# A nanobody against an acidic surface of a clostridial ORF6C domain

A protein surface crowded with carboxylates poses a problem of compensation: each acidic group gives up some water when covered, and a binder has to repay that loss. The target here, an ORF6C domain-containing protein from an unclassified Clostridium, presented such a surface, largely helical and interspersed with aromatic side chains. The binder was a nanobody of 125 residues. All structures and outcomes described here came from computational prediction and assessment of the interface, and none was measured.

Target sequence: MSLIREAVEEIYSHIKRKTFKIFGEIRTAAYVKFCRDVQFDIDSQIKREYGVSSFWEFETEDLADVHDFIDCYTLTRYLDEKIRKEK

Starting nanobody: QVQLVETGGGLVQTGGSLRLSCKASGRTLSDYTVGWFRQAPGKERDFVAKIRWGYGIITYADSVKGRFTISRDNASNMVYLLMNNLKPEDTAVYYCAAVEGGVAGSYRPEVYDYWGQGTQVTVSS

Modelled complex:
Amino acid sequence: MSLIREAVEEIYSHIKRKTFKIFGEIRTAAYVKFCRDVQFDIDSQIKREYGVSSFWEFETEDLADVHDFIDCYTLTRYLDEKIRKEK
Amino acid sequence: QVQLVETGGGLVQTGGSLRLSCKASGRTLSDYTVGWFRQAPGKERDFVAKIRWGYGIITYADSVKGRFTISRDNASNMVYLLMNNLKPEDTAVYYCAAVEGGVAGSYRPEVYDYWGQGTQVTVSS
């Protein structure tokens, strides 16, 4: 069963919330500079992990799994180093 | 080149418990999703539970949620299914299955590449 628009929007919303949480839930200079890089990395890792090119390819039954995957995300070494330099 | 063997099936009374084991050989399962499926007489294979090994991400079918627990042991390359409060409706052949990655649609049996032979679970009234 294919996803509806609201489900896809919730995946993106979760990515944004996870990103903000990675920066300590504070709008730091590092957050402003790198939040989109982190969001893009999470987006990319989901697609790579589940073998999809778009979140529209997910089925309703995949949603819990995808949301759990977002919660498990940790920064790459590259992003972590860049972010720490801005703090 | 993953071989899977289920053990632990048997006959149990309603309300009882069983623990199924799935031993994998040939490769470690760190990059795999391992699922449990079951097939009752005259029915199709149904999803029971799955675990994405490396991340520990677990999903259950609604019909078993709260009663069954999937777990893994990295040292022994084992996946377990602890089944509590068993009901006659749980009577089936239980299979473990594996596929590499998280794979969209992994609640469906056709996406899994490797299967065990199955173990019978019978729950009496």

Numbering runs sequentially along each chain and follows no antibody scheme. Each step edited the template, meaning the best design up to that point, and was compared with it. Residues belong to the nanobody unless identified as the target's.

1. R52K+Y107L changed two contacts of the starting design. Arg52 in CDR2 formed a salt bridge with target Glu49, while Tyr107 in CDR3 hydrogen-bonded to target Glu59 and lay against Glu59 and Glu61. The modelled interaction became weaker, and the template stayed. No reliable pose emerged. Lysine has less reach than arginine and leucine lacks a hydroxyl, so either edit may have cost a polar contact.

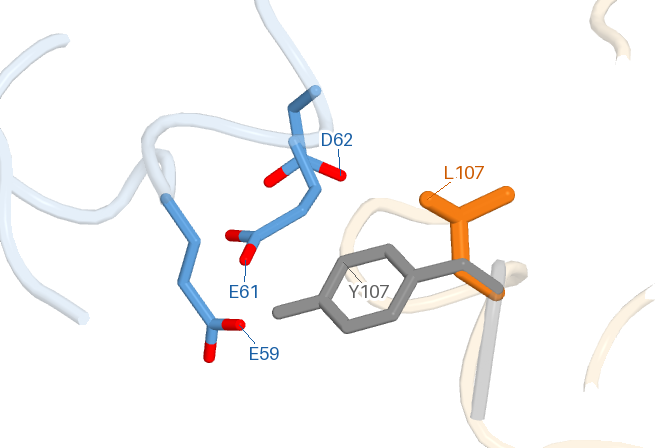
Y107L is laid onto the template's pose near target Glu59, Glu61 and Asp62, with the old side chain gray, the new one orange and target residues blue. Dashes in these pictures mark polar contacts in a single prediction; the discussion ignores those that don't recur across predictions.

2. T59I+G101Y altered Thr59 in CDR2, which grazed target Asp65, and Gly101 in CDR3, which grazed target Glu49. The modelled interaction grew stronger, and this variant became the template. Ile59 packed against target Ala64 and Asp65, and Tyr101 against target Glu49, although Ile57 lost its contact with Asp65. The larger side chains probably filled unused space.

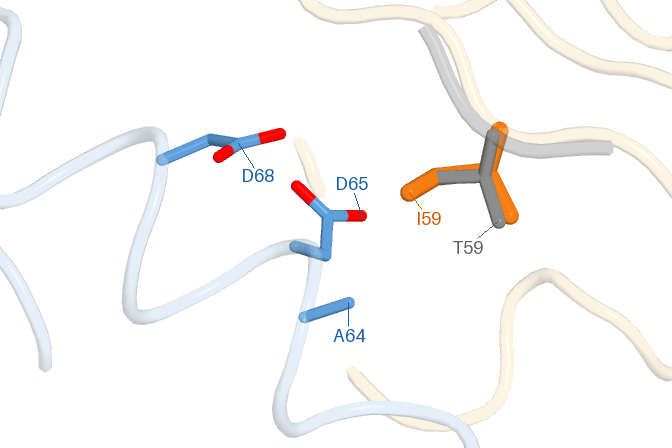
T59I is shown beside target Ala64, Asp65 and Asp68.

3. G54A+I59K+V103G+G105K spanned both loops. Gly54 had no steady contact, and Ile59 rested on target Ala64 and Asp65. The backbones of Val103 and Gly105 hydrogen-bonded to target Glu49 and Asp62, respectively. A stronger modelled interaction carried all four edits forward. Lys59 still touched Ala64 and now formed salt bridges with target Asp65 and Asp68. Lys105 kept the backbone bond and lay along target Glu59, Arg108 gained a salt bridge to target Glu61, and Ala54 stayed clear. The added positive charge plausibly outweighed the loss of hydrogen bonds from residues 103, 104 and 107 and of Ala104's packing on target Phe58.

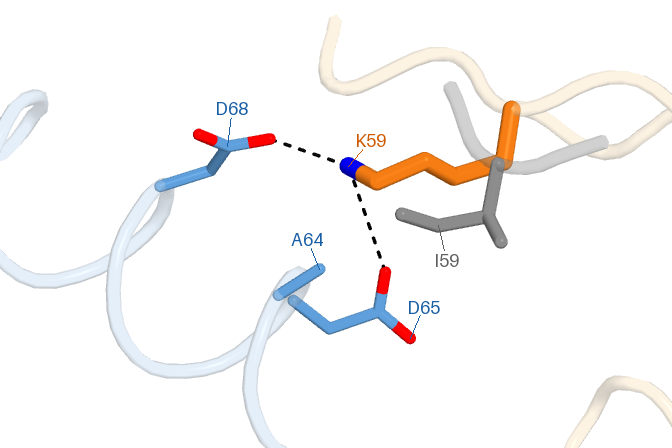
I59K is shown with target Ala64, Asp65 and Asp68.

4. K59I+Y101G replaced Lys59, which paired with target Asp65 and Asp68, and Tyr101, which covered target Glu49. The modelled interaction was much weaker, so the template was kept. Ile59 packed on target Ala64 and Asp65 without salt bridges, Gly101 scarcely reached Glu49, and Arg108 lost target Glu61. Charge pairing and ring packing had gone together, and either could have mattered.

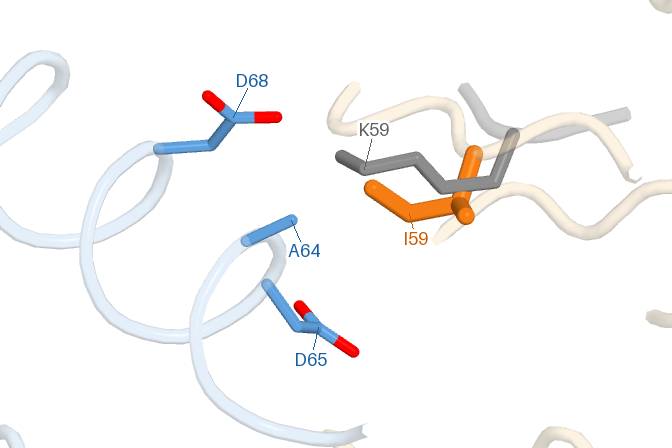
K59I is drawn against target Ala64, Asp65 and Asp68.

5. Y55F+G102I involved Tyr55 in CDR2, which lay against target Phe69 and Cys72, and Gly102 in CDR3, whose backbone made two hydrogen bonds to target Glu49. This pair greatly weakened the modelled interaction and was dropped. The complex could not be placed with confidence. A β-branched residue may have strained the close backbone approach at 102, though the missing hydroxyl at 55 could also have contributed.

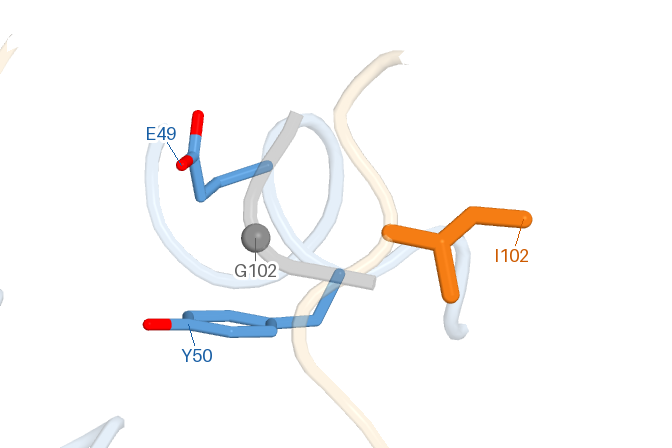
G102I is superimposed on the template's pose near target Glu49 and Tyr50.

6. Y55W+Y101K+G103T+S106G exchanged Tyr55, on target Phe69 and Cys72, and Tyr101, on target Glu49. Gly103 only brushed target Glu49 and Tyr50, as Ser106 did target Asp65. The result was a weaker modelled interaction, and the template remained. Trp55 and Lys101 kept their predecessors' packing partners, Thr103 and Gly106 made only marginal contacts, and Ala104 regained target Phe58. These contacts did not explain the decline, although Lys101 notably formed no salt bridge despite lying beside an acid.

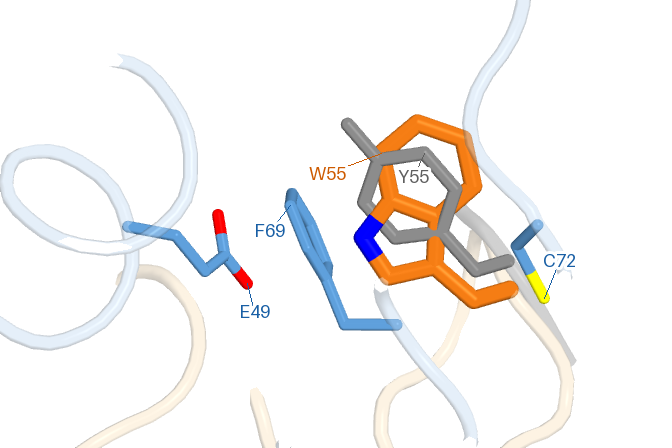
Y55W is shown among target Glu49, Phe69 and Cys72.

7. K105T+R108K changed two basic residues of CDR3. Lys105 lay along target Glu59 with a backbone bond to target Asp62, and Arg108 bridged target Glu59 and Glu61. The modelled interaction weakened sharply, leaving the template in place. No dependable pose was found. Threonine removed a charge beside the acidic cluster, and lysine may have spanned two carboxylates less readily than arginine's broad guanidinium group.

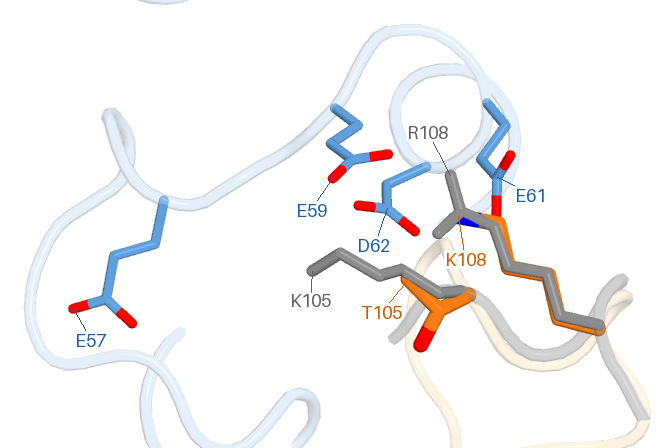
K105T and R108K are laid onto the template's pose beside target Glu57, Glu59, Glu61 and Asp62.

8. K59N+G103L replaced Lys59, the partner of target Ala64, Asp65 and Asp68, and Gly103, at the margin of target Glu49 and Tyr50. The variant had a far weaker modelled interaction and was set aside. Asn59 made only glancing contact, and Arg108 lost target Glu61. Leu103 and Ala104 recovered backbone bonds to Glu49 and Tyr50, and Tyr107 its bond to target Glu59, but these apparently could not make up for the lost salt bridges.

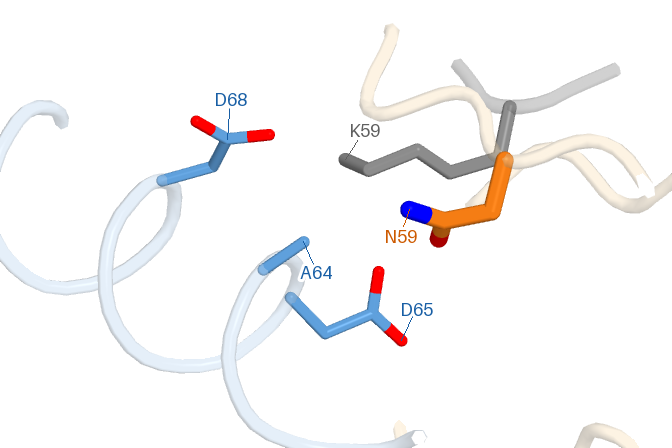
K59N is shown near target Ala64, Asp65 and Asp68.

9. Y101F+K105R made conservative changes to Tyr101, packed on target Glu49, and Lys105, which touched target Glu59 and Asp62. The modelled interaction strengthened, and both edits entered the template. Phe101 packed as tyrosine had. Arg105 kept the backbone bond to Asp62, formed salt bridges with Glu59 and Asp62, lay against Glu59 and Glu61, and hydrogen-bonded to the backbone of Glu57, all on the target. Tyr107 also gained a bond to target Asp65. Arginine's multiple donors offered the likelier explanation, although neither edit was tested alone.

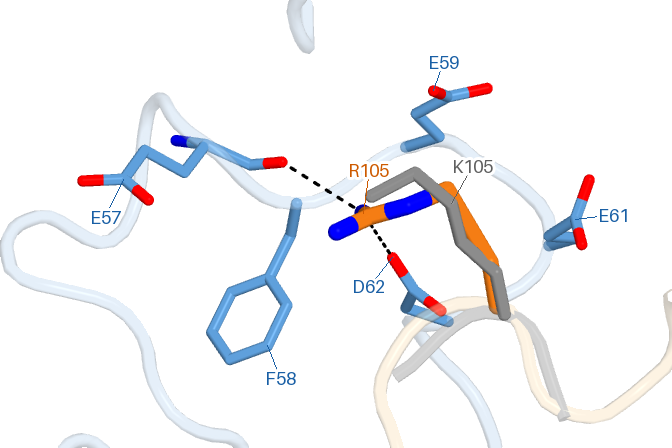
K105R is shown with target Glu57, Phe58, Glu59, Glu61 and Asp62.

10. K50Q+I57N fell in CDR2, where Lys50 formed a salt bridge with target Asp65 and Ile57 packed against target Asp68, Phe69 and Cys72. The modelled interaction became much weaker, and neither edit was retained. The pose was uncertain. Neutral amides presumably supplied neither the charge suited to Asp65 nor the hydrocarbon suited to the nonpolar patch.

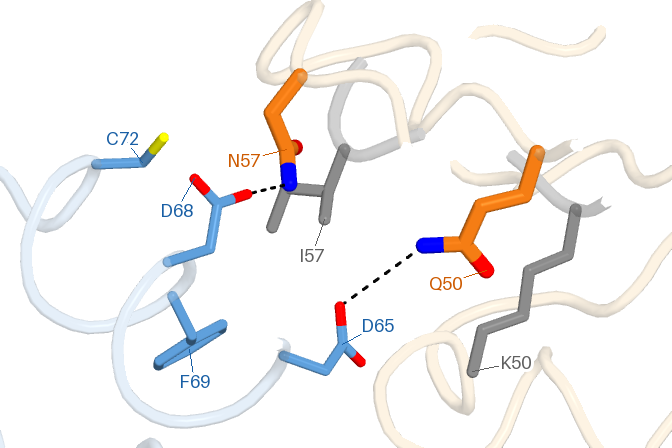
I57N and K50Q are shown with target Asp65, Asp68, Phe69 and Cys72.

11. G103D+Y107F altered Gly103, which skirted target Glu49 and Tyr50, and Tyr107, which lay on target Glu61 and hydrogen-bonded to target Asp65. A much weaker modelled interaction left the template unchanged. The prediction settled on no trustworthy pose. Aspartate may have been repelled by the acidic surface, while phenylalanine lacked the hydroxyl to engage Asp65.

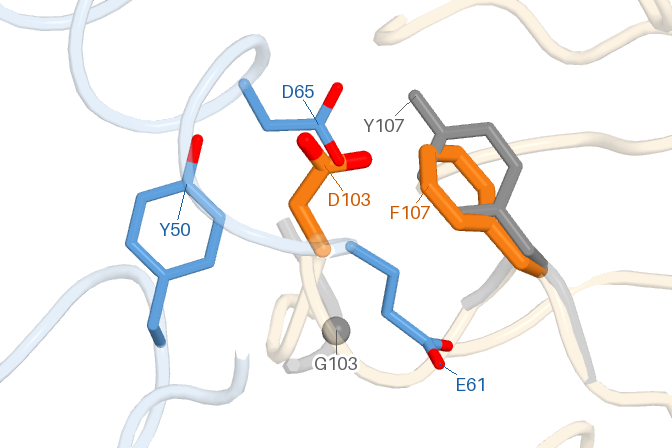
Y107F and G103D are laid onto the template's pose near target Tyr50, Glu61 and Asp65.

12. F101W+R105Y replaced Phe101, on target Glu49, and Arg105, which engaged target Glu57, Glu59, Glu61 and Asp62. The modelled interaction was greatly weakened, and the template stood. No convincing pose was obtained. Tyrosine could not reproduce arginine's salt bridges, and tryptophan may have been too bulky at 101.

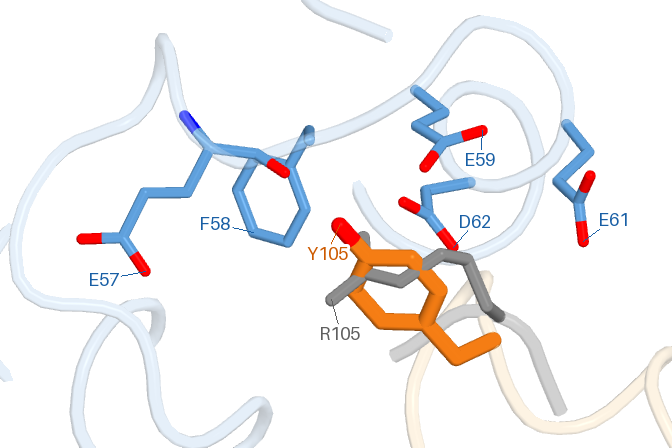
R105Y is placed on the template's pose among target Glu57, Phe58, Glu59, Glu61 and Asp62.

13. G102M+R108N changed Gly102, bonded through its backbone to target Glu49, and Arg108, paired with target Glu59 and Glu61. The modelled interaction proved far weaker, and the pair was discarded. Met102 preserved both hydrogen bonds and added packing on target Glu49, Tyr50 and Asp65, so a side chain could fit there. However, Asn108 made no steady contact, and Arg105 lost both its salt bridges. The extra packing seemingly did not repay the lost charge pairs.

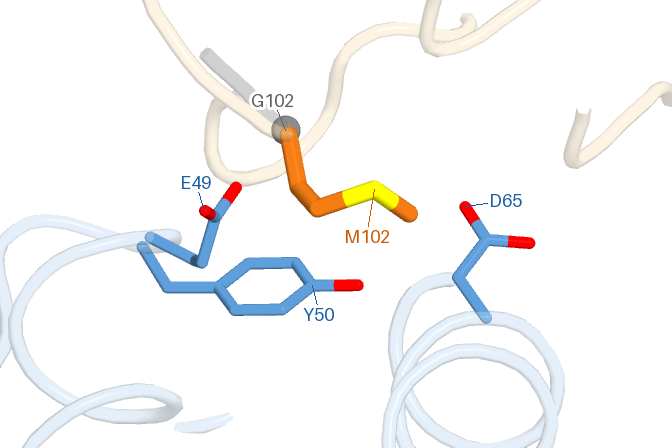
G102M is shown against target Glu49, Tyr50 and Asp65.

14. Y55F+I57Y+G103K+R105Y altered Tyr55 and Ile57, which shared target Phe69 and Cys72, along with Gly103, near target Glu49 and Tyr50, and Arg105, amid the acids from target Glu57 to Asp62. Together they made the modelled interaction much weaker, and none was kept. The binding geometry was left in doubt. Removing Arg105 was a plausible cause, as in step 12, but tyrosine at 57 could also have crowded the nonpolar patch.

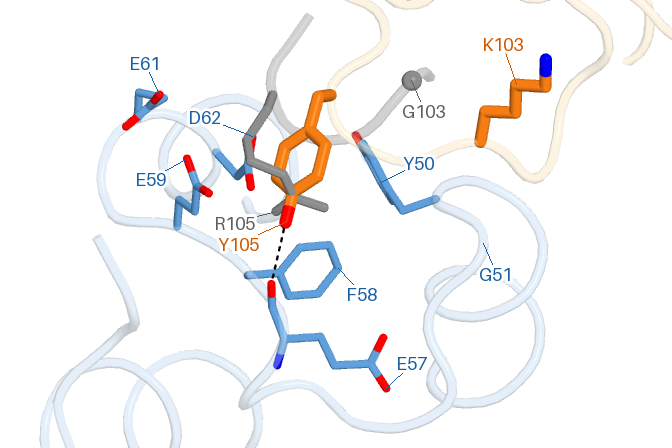
R105Y and G103K are shown with target Tyr50, Gly51, Glu57, Phe58, Glu59, Glu61 and Asp62.

15. K59T+G103V restored two starting residues in place of Lys59, which bridged target Asp65 and Asp68, and Gly103, which grazed target Glu49 and Tyr50. The modelled interaction weakened, and the template was retained. Val103 and Ala104 regained their backbone bonds to Glu49 and Tyr50, but Thr59 hardly reached Asp65 and Arg105 lost both salt bridges. As in step 8, exchanging charge pairs for backbone bonds appeared unfavorable.

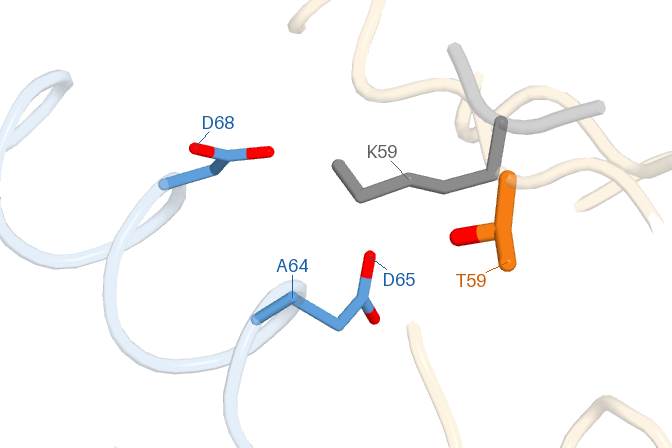
K59T is shown beside target Ala64, Asp65 and Asp68.

16. T28D+K59T+G103V+E110S repeated those edits to Lys59 and Gly103 and also changed Thr28 in CDR1 and Glu110 in CDR3, neither of which steadily touched the target. This time the modelled interaction was far weaker, and the template again stayed. Thr59 and Val103 behaved as before, Arg105 lost its salt bridge to target Asp62, and Tyr107 switched its hydrogen bond from target Asp65 to Glu59. Asp28 and Ser110 remained out of contact, leaving the steeper decline without a clear explanation.

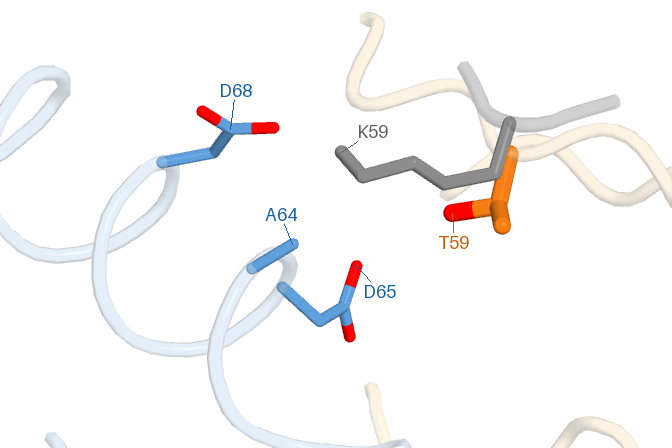
K59T in this variant is drawn with target Ala64, Asp65 and Asp68.

17. G102T+G103F gave side chains to Gly102, hydrogen-bonded to target Glu49, and Gly103, lightly touching target Glu49 and Tyr50. The modelled interaction came out much weaker, so both glycines stayed. No pose could be assigned reliably. Like isoleucine in step 5, and unlike methionine, threonine branches next to the backbone and may have distorted the loop, although the neighboring ring could equally have interfered.

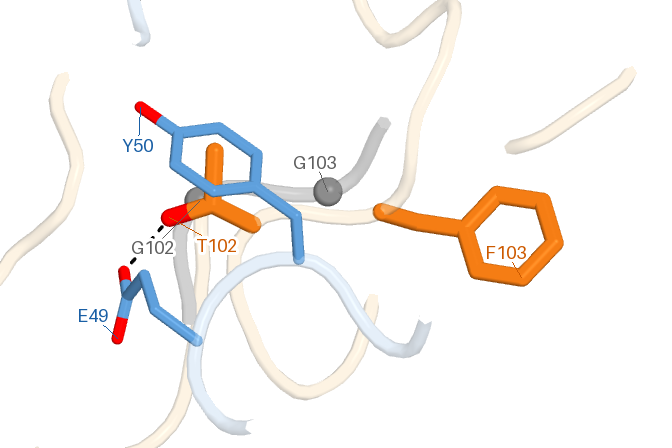
G102T and G103F are laid onto the template's pose near target Glu49 and Tyr50.

18. R52D+A104V replaced Arg52, the salt-bridge partner of target Glu49, and Ala104, which only brushed target Tyr50 and Asp62. A far weaker modelled interaction ruled out the pair. The nanobody adopted a different pose, with Asp52 pairing with target Lys16 and Val104 packing on target Glu6 and Glu10 and bonding to the latter through its backbone. Reversing the charge opposite Glu49 probably disfavored the original site.

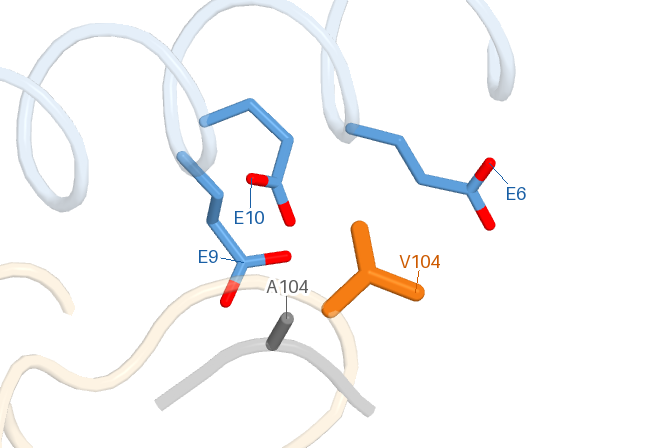
A104V is shown near target Glu6, Glu9 and Glu10, with the old binder laid onto the new pose.

The best design overall was the template from step 9, carrying G54A+T59K+G101F+V103G+G105R relative to the start. Its modelled interaction was far stronger than the starting nanobody's, and its interface was predicted with confidence.

Final nanobody: QVQLVETGGGLVQTGGSLRLSCKASGRTLSDYTVGWFRQAPGKERDFVAKIRWAYGIIKYADSVKGRFTISRDNASNMVYLLMNNLKPEDTAVYYCAAVEFGGARSYRPEVYDYWGQGTQVTVSS

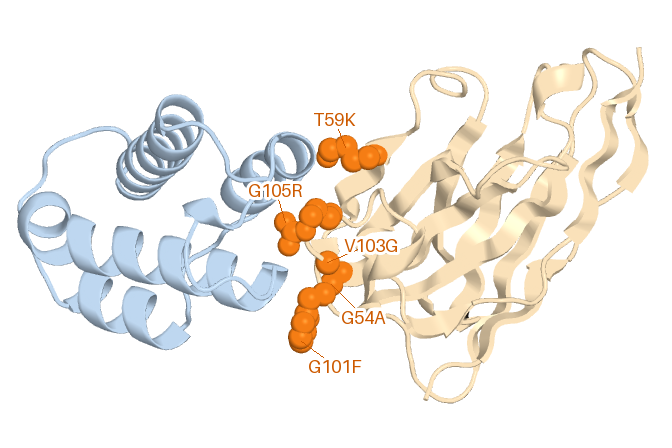
The final complex is shown with the target pale blue, the binder pale orange and the side chains that differ from the start as orange spheres.

The predictions favored long, positively charged side chains directed at the target's acids: Lys50 and Lys59 at Asp65, with Lys59 also reaching Asp68; Arg52 at Glu49; and Arg105 and Arg108 at the cluster of Glu59, Glu61 and Asp62. Between these charges, they favored Tyr55 and Ile57 over target Phe69 and Cys72, the ring of Phe101 and the backbone of Gly102 against target Glu49, and Tyr107 as a hydrogen-bond donor to target Asp65. Because edits always came in groups, the individual contributions remained inferences. The predictions argued against neutralizing or shortening the basic residues, adding acids at the interface, placing β-branched residues at 102, and giving up salt bridges for extra packing or backbone bonds.